The target is a thioredoxin-like fold domain-containing protein from Marinobacter sp. ELB17.

Target sequence: MVGGAVFGPTVKRVLDTDPDIDAVRNMESPRELQDAYYELVKGLPAIVQGSGPRHIYVMFDPNCPVCHTYYSQVSNDVASGRVTVHWLPAIIFADQRSSLTVSAALAASVNSDDGGVGMLKRVMTEPGFINAIDQSDRVPALTPFMEPVLKNTAVMAMAKAETPLLIFQTSEGGLSISGGIPVGGYIGTIGAKNP

Starting minibinder sequence: MSREQREIKRRIRRELREAAEDLPGDSTFDELFALIMEVMRRNGVDLMPEDDDDEDEEERERRREDFRIFLNVLRDELRELMYLLVRRRRRR

A model of the two together, with the target as the first chain:
């Protein structure tokens, strides 16, 4: 993506003629950019599922059926103690109001006693629960949590606007960012880290 | 996207790029995101439902289009501005 033509003279000059910026644009994703992005992702408030040593960050939209499938699959790896999943509610479906309202409810639930794990389970597994949240008289109280969802969405879109978006550090130290359900065996490629 | 929406998108992109000229080299992502949200709001792109009243279909469509503008601007601009911030830290 190229934005230099519309920027003002100072910013355009930096973006269009800086050799380091050109190298990044040309897919030489320098380790520094990957590290900065991963630190940004790790700093986002998330619903934390499990306590395993391999950490997966998942950007998701509550209305994404593939996200529901992934939740069911990865929950087995959580239960076996292999992974900790950090769930970051975001929006990919502009036509669905409930993507914003339910994501906001999930973002708010991070502050609850169970860190949102119970609400996440209901969103991912209970038919009708998404609609129940969206139709609730409580939706106006969710307004303060909509901006965090938009921020998560911005962080997702910076890399790839696709859900579920899986972000993890590999055992070799690189950053993996991929959309959709990964092929089998991917968990073994995730770096194991002590908390 | 309608002709009006494309004009709003272009205006937001221009204003964001002009405002980025004044960003300190040590600006954080939070400061960049706040700038993006401010520029969106100044241009009438409102992603936050603030009204308790039932939303009619025209209001829903307006919010959908606002969200499309938001995603398009993020896709086109945010990655480049983040790259700039990473590089500015190295040059200081």
């Amino acid at each position: 993506m190229v934005g230099g033509a519309v920027f003002g003279p100072t910013v355009k000059r930096v973006l269009d003629t800086d050799p380091d910026i050109d190298a990044v644009r040309n897919m030489e994703s320098p380790r520094e950019l990957q590290d900065a992005y991963y630190e940004l992702v790790k700093g986002l408030p998330a619903i934390v599922q499990g306590s395993g040593p391999r950490h997966i960050y998942v950007m998701f939209d509550p209305n994404c059926p593939v996200c529901h499938t992934y939740y069911s699959q990865v929950s087995n790896d959580v239960a076996s103690g292999r992974v900790t999943v950090h769930w970051l509610p975001a929006i990919i479906f502009a036509d669905q109001r409930s993507s914003l309202t339910v994501s906001a409810a999930l973002a708010a639930s991070v502050n609850s006693d169970d860190g949102g794990v119970g609400m996440l389970k209901r969103v991912m597994t209970e038919p009708g629960f998404i609609n129940a949240i969206d139709q609730s008289d409580r939706v106006p109280a969710l307004t303060p949590f909509m901006e965090p969802v938009l921020k998560n969405t911005a962080v997702m879109a910076m890399a790839k606007a696709e859900t579920p978006l899986l972000i993890f550090q590999t055992s070799e130290g690189g950053l993996s960012i991929s959309g959709g359900i990964p092929v089998g065996g991917y968990i073994g490629t995730i770096g194991a880290k002590n908390p | 996207m309608s002709r009006e929406q494309r004009e709003i998108k272009r205006r937001i992109r221009r204003e964001l790029r002009e405002a980025a000229e004044d960003l300190p080299g040590d600006s954080t992502f939070d400061e960049l995101f706040a700038l993006i949200m401010e520029v969106m709001r100044r241009n009438g792109v409102d992603l936050m439902p603030e009204d308790d009243d039932d939303e009619d279909e025209e209001e829903r469509e307006r919010r959908r289009e606002d969200f499309r503008i938001f995603l398009n601007v993020l896709r086109d601009e945010l990655r480049e501005l983040m790259y700039l911030l990473v590089r500015r830290r190295r040059r200081r």

Every structure and outcome here is a computed prediction, and none comes from an experiment.

What is F29E+F33I likely to do to binding?

Result: Likely diminish it greatly. In the reference, which is the best design so far, both phenylalanines sit on binder helix 2. F29 lies against target L40, K151, V155 and M158, and F33 against target E147, L150, K151 and A154. The mutant cannot be placed reliably on the target. A charge and a smaller side chain probably fit this largely nonpolar surface poorly, though their effects cannot be separated.

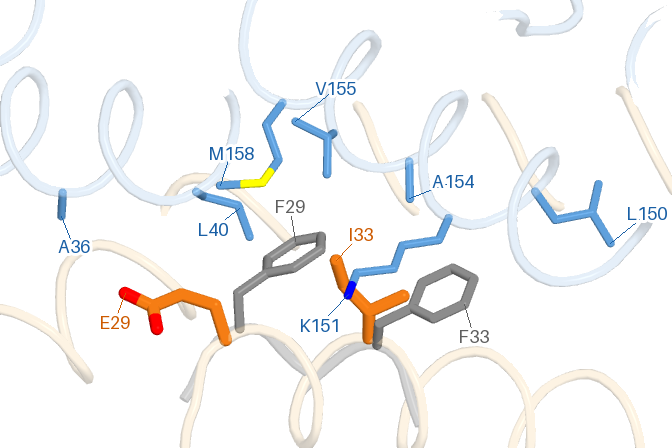
F29E+F33I near target L40, L150, K151 and M158, with old side chains gray, new ones orange and target residues blue. The close-ups each come from a single predicted structure, whose polar contacts are dashed; a bond that most other predictions lack is treated as absent in the text.

Is the R79E mutant predicted to hold onto the target as well as the reference?

Result: Yes, and even better. On binder helix 3, R79 rests against target M158. E79 forms a salt bridge with target K160, hydrogen bonds to the backbone of target F7 and contacts target F7, T10 and V11. The binder shifts, with its Y83 reaching target V11, its R87 reaching target V24 and its R91 pairing with target D20. A negative charge plausibly suits the nearby lysine better than a positive one. R79E is carried forward.

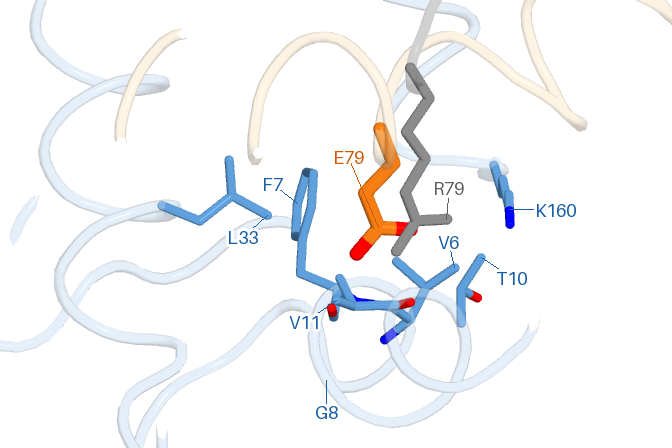
R79E with target F7, T10, V11 and K160.

Is predicted binding preserved in M48K+R87V?

Result: No, it is reduced. Binder M48, in a loop, touches target M146, whereas lysine finds no lasting partner. On helix 3, V87 keeps the arginine's contact with target M27 but loses target V24. Binder R17 also comes close to target R13, a like charge. Any of these changes could contribute, and the reference stays.

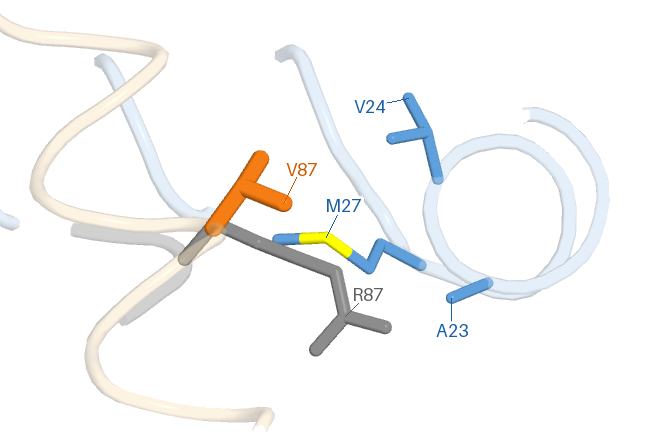
R87V with target A23, V24 and M27.

Is F67L likely to make the binder stickier toward the target?

Result: No, likely less sticky. F67 on binder helix 3 spans target I91 and A94, but leucine reaches only A94. Binder Y83 also loses target V11. Since both side chains are nonpolar, the ring's reach seems to be what matters, and F67 is retained.

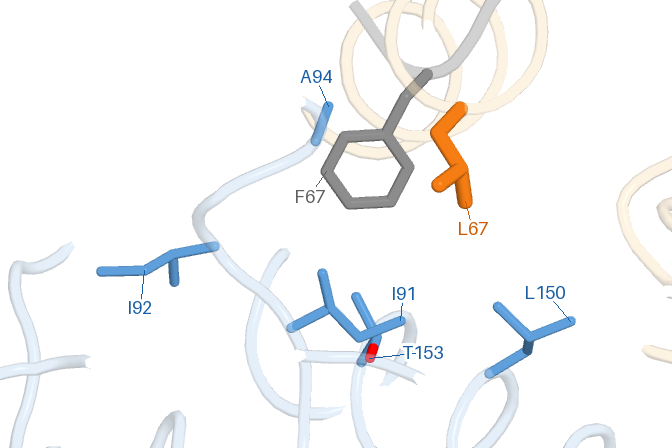
F67L with target I91, A94 and L150.

Does E79I+Y83M make the binder stick better in the model?

Result: No, it makes predicted binding worse. Isoleucine at binder position 79 still touches target F7 but can form neither the salt bridge nor the hydrogen bond. Binder Y83 covers target V11, V24, M27 and L33, while methionine only grazes L33. The binder moves and loses other contacts, including the salt bridge from its R91 to target D20. Losing the glutamate is a plausible cause, but this pair does not isolate it. Neither mutation is kept.

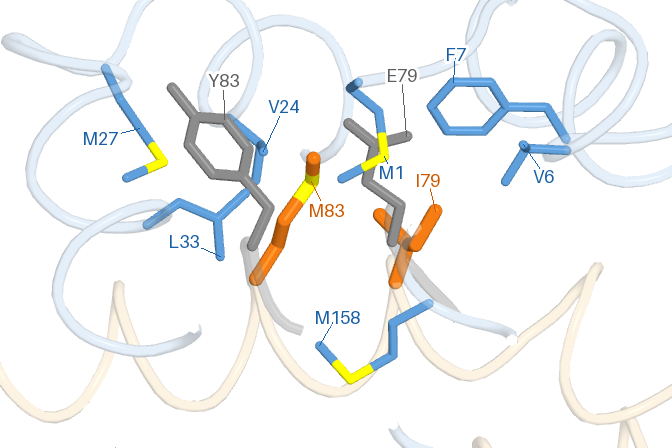
E79I+Y83M with target F7, V24, M27 and L33.

Is the interaction with the target likely to be reinforced by F33Y?

Result: No, likely undermined severely. Tyrosine keeps the phenylalanine's neighbours and adds hydrogen bonds to target E147 and the backbone of target K151. However, the binder shifts, and its E79 separates from target K160 while its R87 pairs with target D20. The local contacts do not explain so large a drop. Perhaps making room for the hydroxyl disturbs the wider fit. F33 stays.

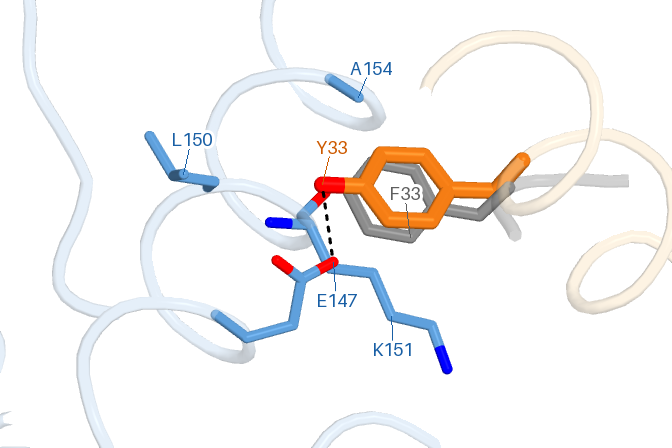
F33Y with target E147, L150, K151 and A154.

What is F29H likely to do to binding?

Result: Likely diminish it sharply. Binder F29 lies against target L40, K151 and V155, and histidine retains only L40. The binder is displaced, so its P49 leaves target M146 and its E79 leaves target F7 and T10. A smaller, more polar ring appears to be a poor substitute in this hydrophobic site. The reference is unchanged.

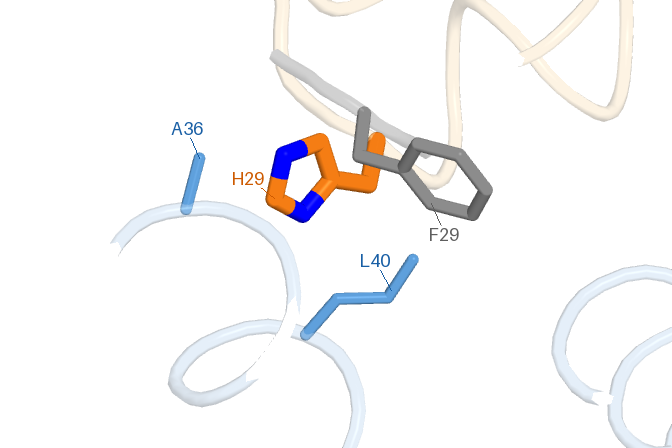
F29H with target A36 and L40, the old binder laid onto the new pose.

Is the Y83A mutant predicted to hold onto the target as well as the reference?

Result: Yes, and even better. Alanine keeps only target L33, giving up the tyrosine's contacts with target V11, V24 and M27. The contacts alone do not explain the gain, although a small side chain may let binder helix 3 settle more comfortably. This also suggests that lost tyrosine contacts are not the main trouble in E79I+Y83M. Y83A joins the reference.

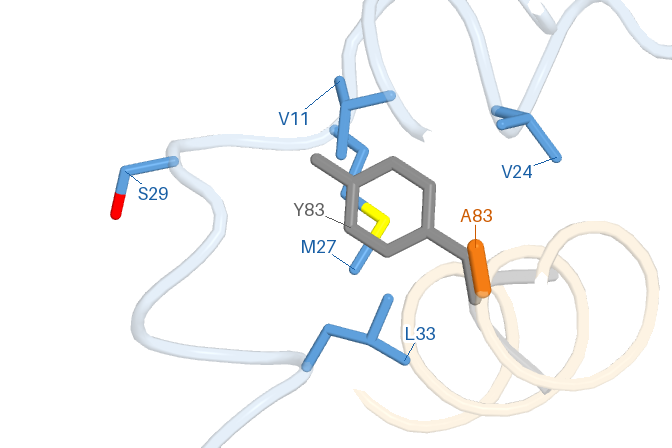
Y83A with target V11, V24, M27 and L33.

Is predicted binding preserved in M48I+M82F?

Result: Preserved and improved. In the binder loop, I48 keeps target M146 and E147 and adds L150. On helix 3, F82 keeps target L33, A36 and M158 and adds Y37 and L40. Both seem to cover more nonpolar surface than the methionines do, so neither can take sole credit. Both are carried forward.

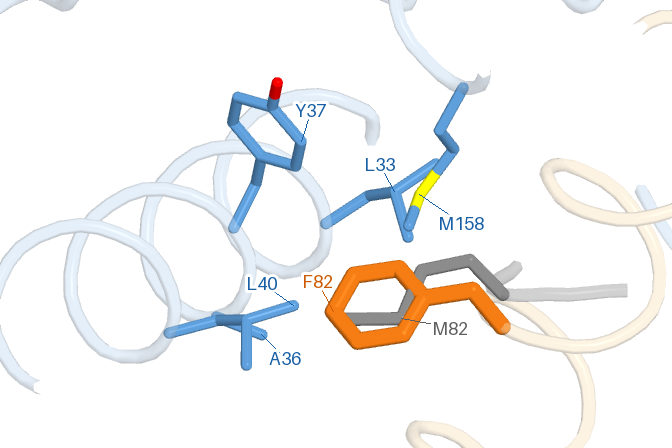
M82F with target L33, A36, Y37, L40 and M158.

Is F82L likely to make the binder stickier toward the target?

Result: No, likely less sticky. Leucine still meets target L33 and M158 but loses A36, Y37 and L40. Binder F29, P49 and L74 also lose target M158, M146 and A157, respectively. This single mutation suggests that the pocket favors a large ring over a shorter aliphatic side chain. F82 remains.

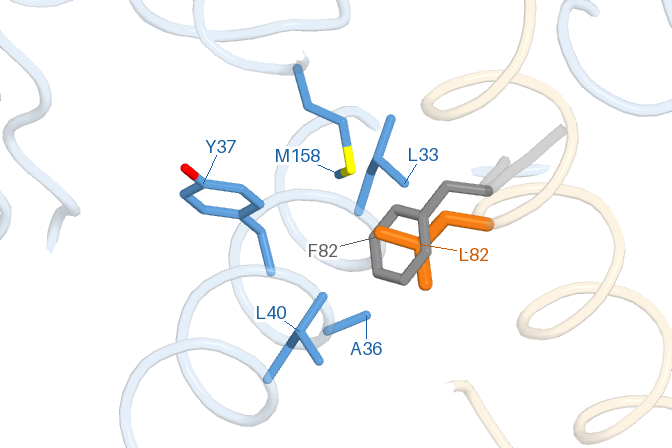
F82L with target L33, A36, Y37, L40 and M158.

Does R64G make the binder stick better in the model?

Result: No, predicted binding stays roughly where it is. R64 on binder helix 3 leans on target D95 without a salt bridge, and glycine only brushes target A94 and D95. Elsewhere, binder P49 gains target L100. The arginine's contact appears to contribute little, and the reference stands.

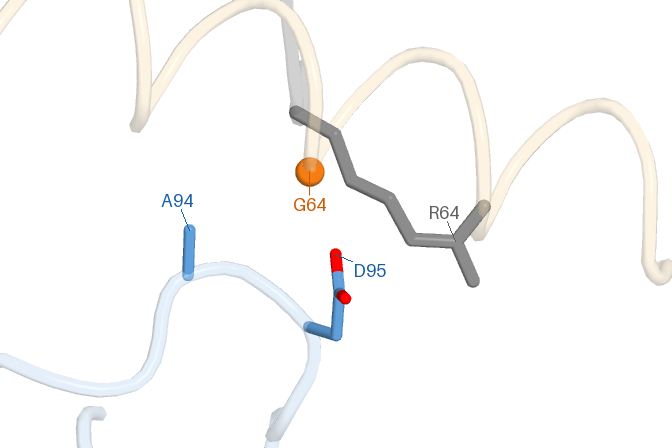
R64G with target A94 and D95.

Is the interaction with the target likely to be reinforced by V86L?

Result: No, likely left as is. At this position on binder helix 3, valine and leucine both sit against target L33 and A36. The extra carbon finds no new partner, so either side chain seems adequate. V86 stays.

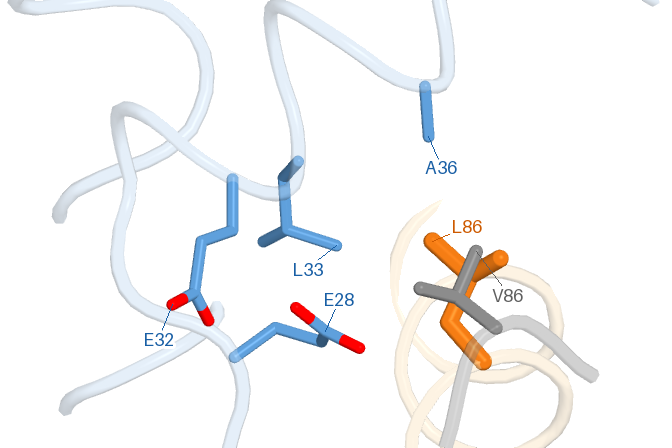
V86L with target E32, L33 and A36.

What is R68Q likely to do to binding?

Result: Likely next to nothing. R68 on binder helix 3 only skims target A94 and D95, and glutamine skims A94. Binder P49 gains target L100, while binder E79 loses target T10. The charge at this peripheral position appears dispensable. The mutation is not adopted.

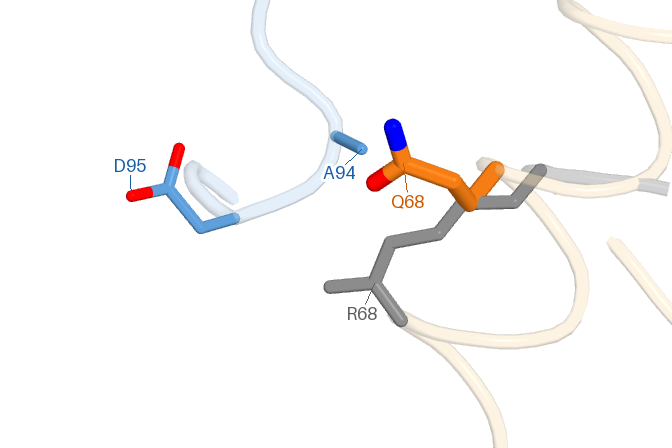
R68Q with target A94 and D95.

Is the L71I+L74M mutant predicted to hold onto the target as well as the reference?

Result: Yes, about as well. On binder helix 3, position 71 trades faint contacts with target I91 and I92 for one with A157, staying near T153. M74 keeps target A154 but loses A157. Elsewhere, binder F67 gains target T153, binder F33 loses target E147, and other contacts rearrange. These conservative swaps seem to be tolerated together, but the reference keeps both leucines.

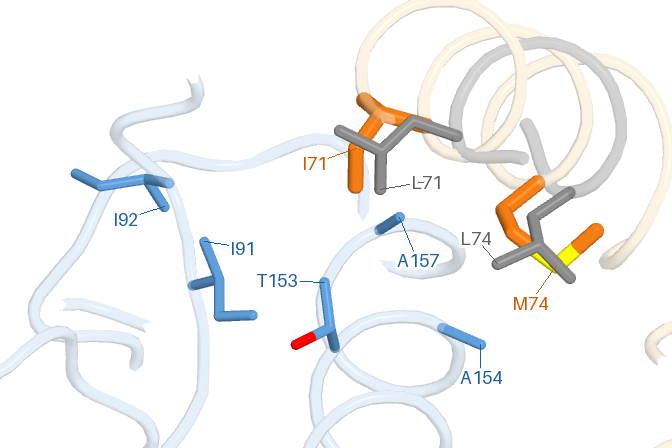
L71I+L74M with target I91, I92, T153, A154 and A157.

Is predicted binding preserved in D51P+R75K?

Result: Yes, essentially preserved. Binder D51, in the loop, has no consistent partner, while proline meets target P140. At position 75 on helix 3, arginine and lysine both make only glancing contact with target A157 and K160. The changes probably lie too near the rim to matter much, and neither is kept.

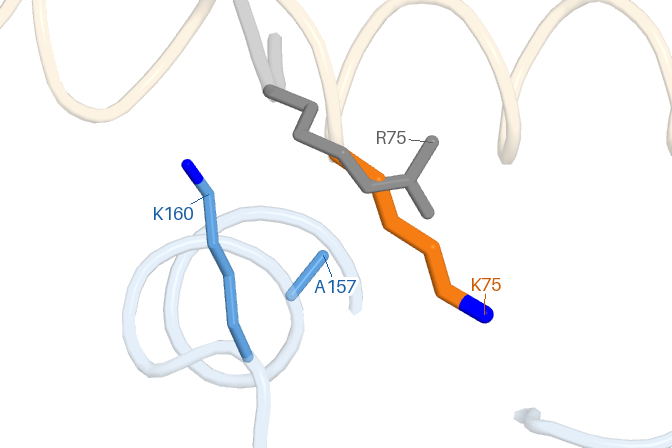
R75K with target A157 and K160.

The best design overall carries M48I+R79E+M82F+Y83A. It is predicted to bind far better than the starting design, and its interface is modelled with confidence.

Final sequence: MSREQREIKRRIRRELREAAEDLPGDSTFDELFALIMEVMRRNGVDLIPEDDDDEDEEERERRREDFRIFLNVLRDELEELFALLVRRRRRR

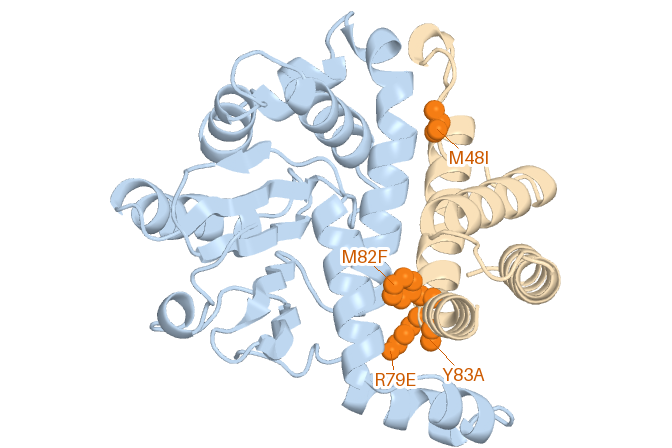
The final complex, with the target pale blue, the binder pale orange and side chains that differ from the start as orange spheres.

Against this target, the predictions favor a hydrophobic face built around phenylalanines. Binder F29 and F33 cover target L40 and the helical surface from E147 to M158, F67 reaches target I91 and A94, and F82 fills the space among target L33, A36, Y37, L40 and M158. Binder L47, I48, F70, L74 and L78 extend this nonpolar cover, though I48 is supported only as part of a pair.

At the edge, the predictions favor glutamate at binder position 79, facing target K160, and a small residue at 83. The final model also has salt bridges from binder D30 to target K151 and from binder R90 to target E32, neither tested by mutation. Binder positions 51, 64, 68, 71, 75 and 86, along with 74, tolerate the substitutions tried, some only in pairs.

The changes to avoid, by these predictions, are polar groups at binder positions 29 and 33, leucine in place of the rings at 67 and 82, and arginine at 79. Extra contacts are not a reliable guide on their own: F33Y adds hydrogen bonds and is predicted to bind far worse, while Y83A gives up contacts and is predicted to bind better.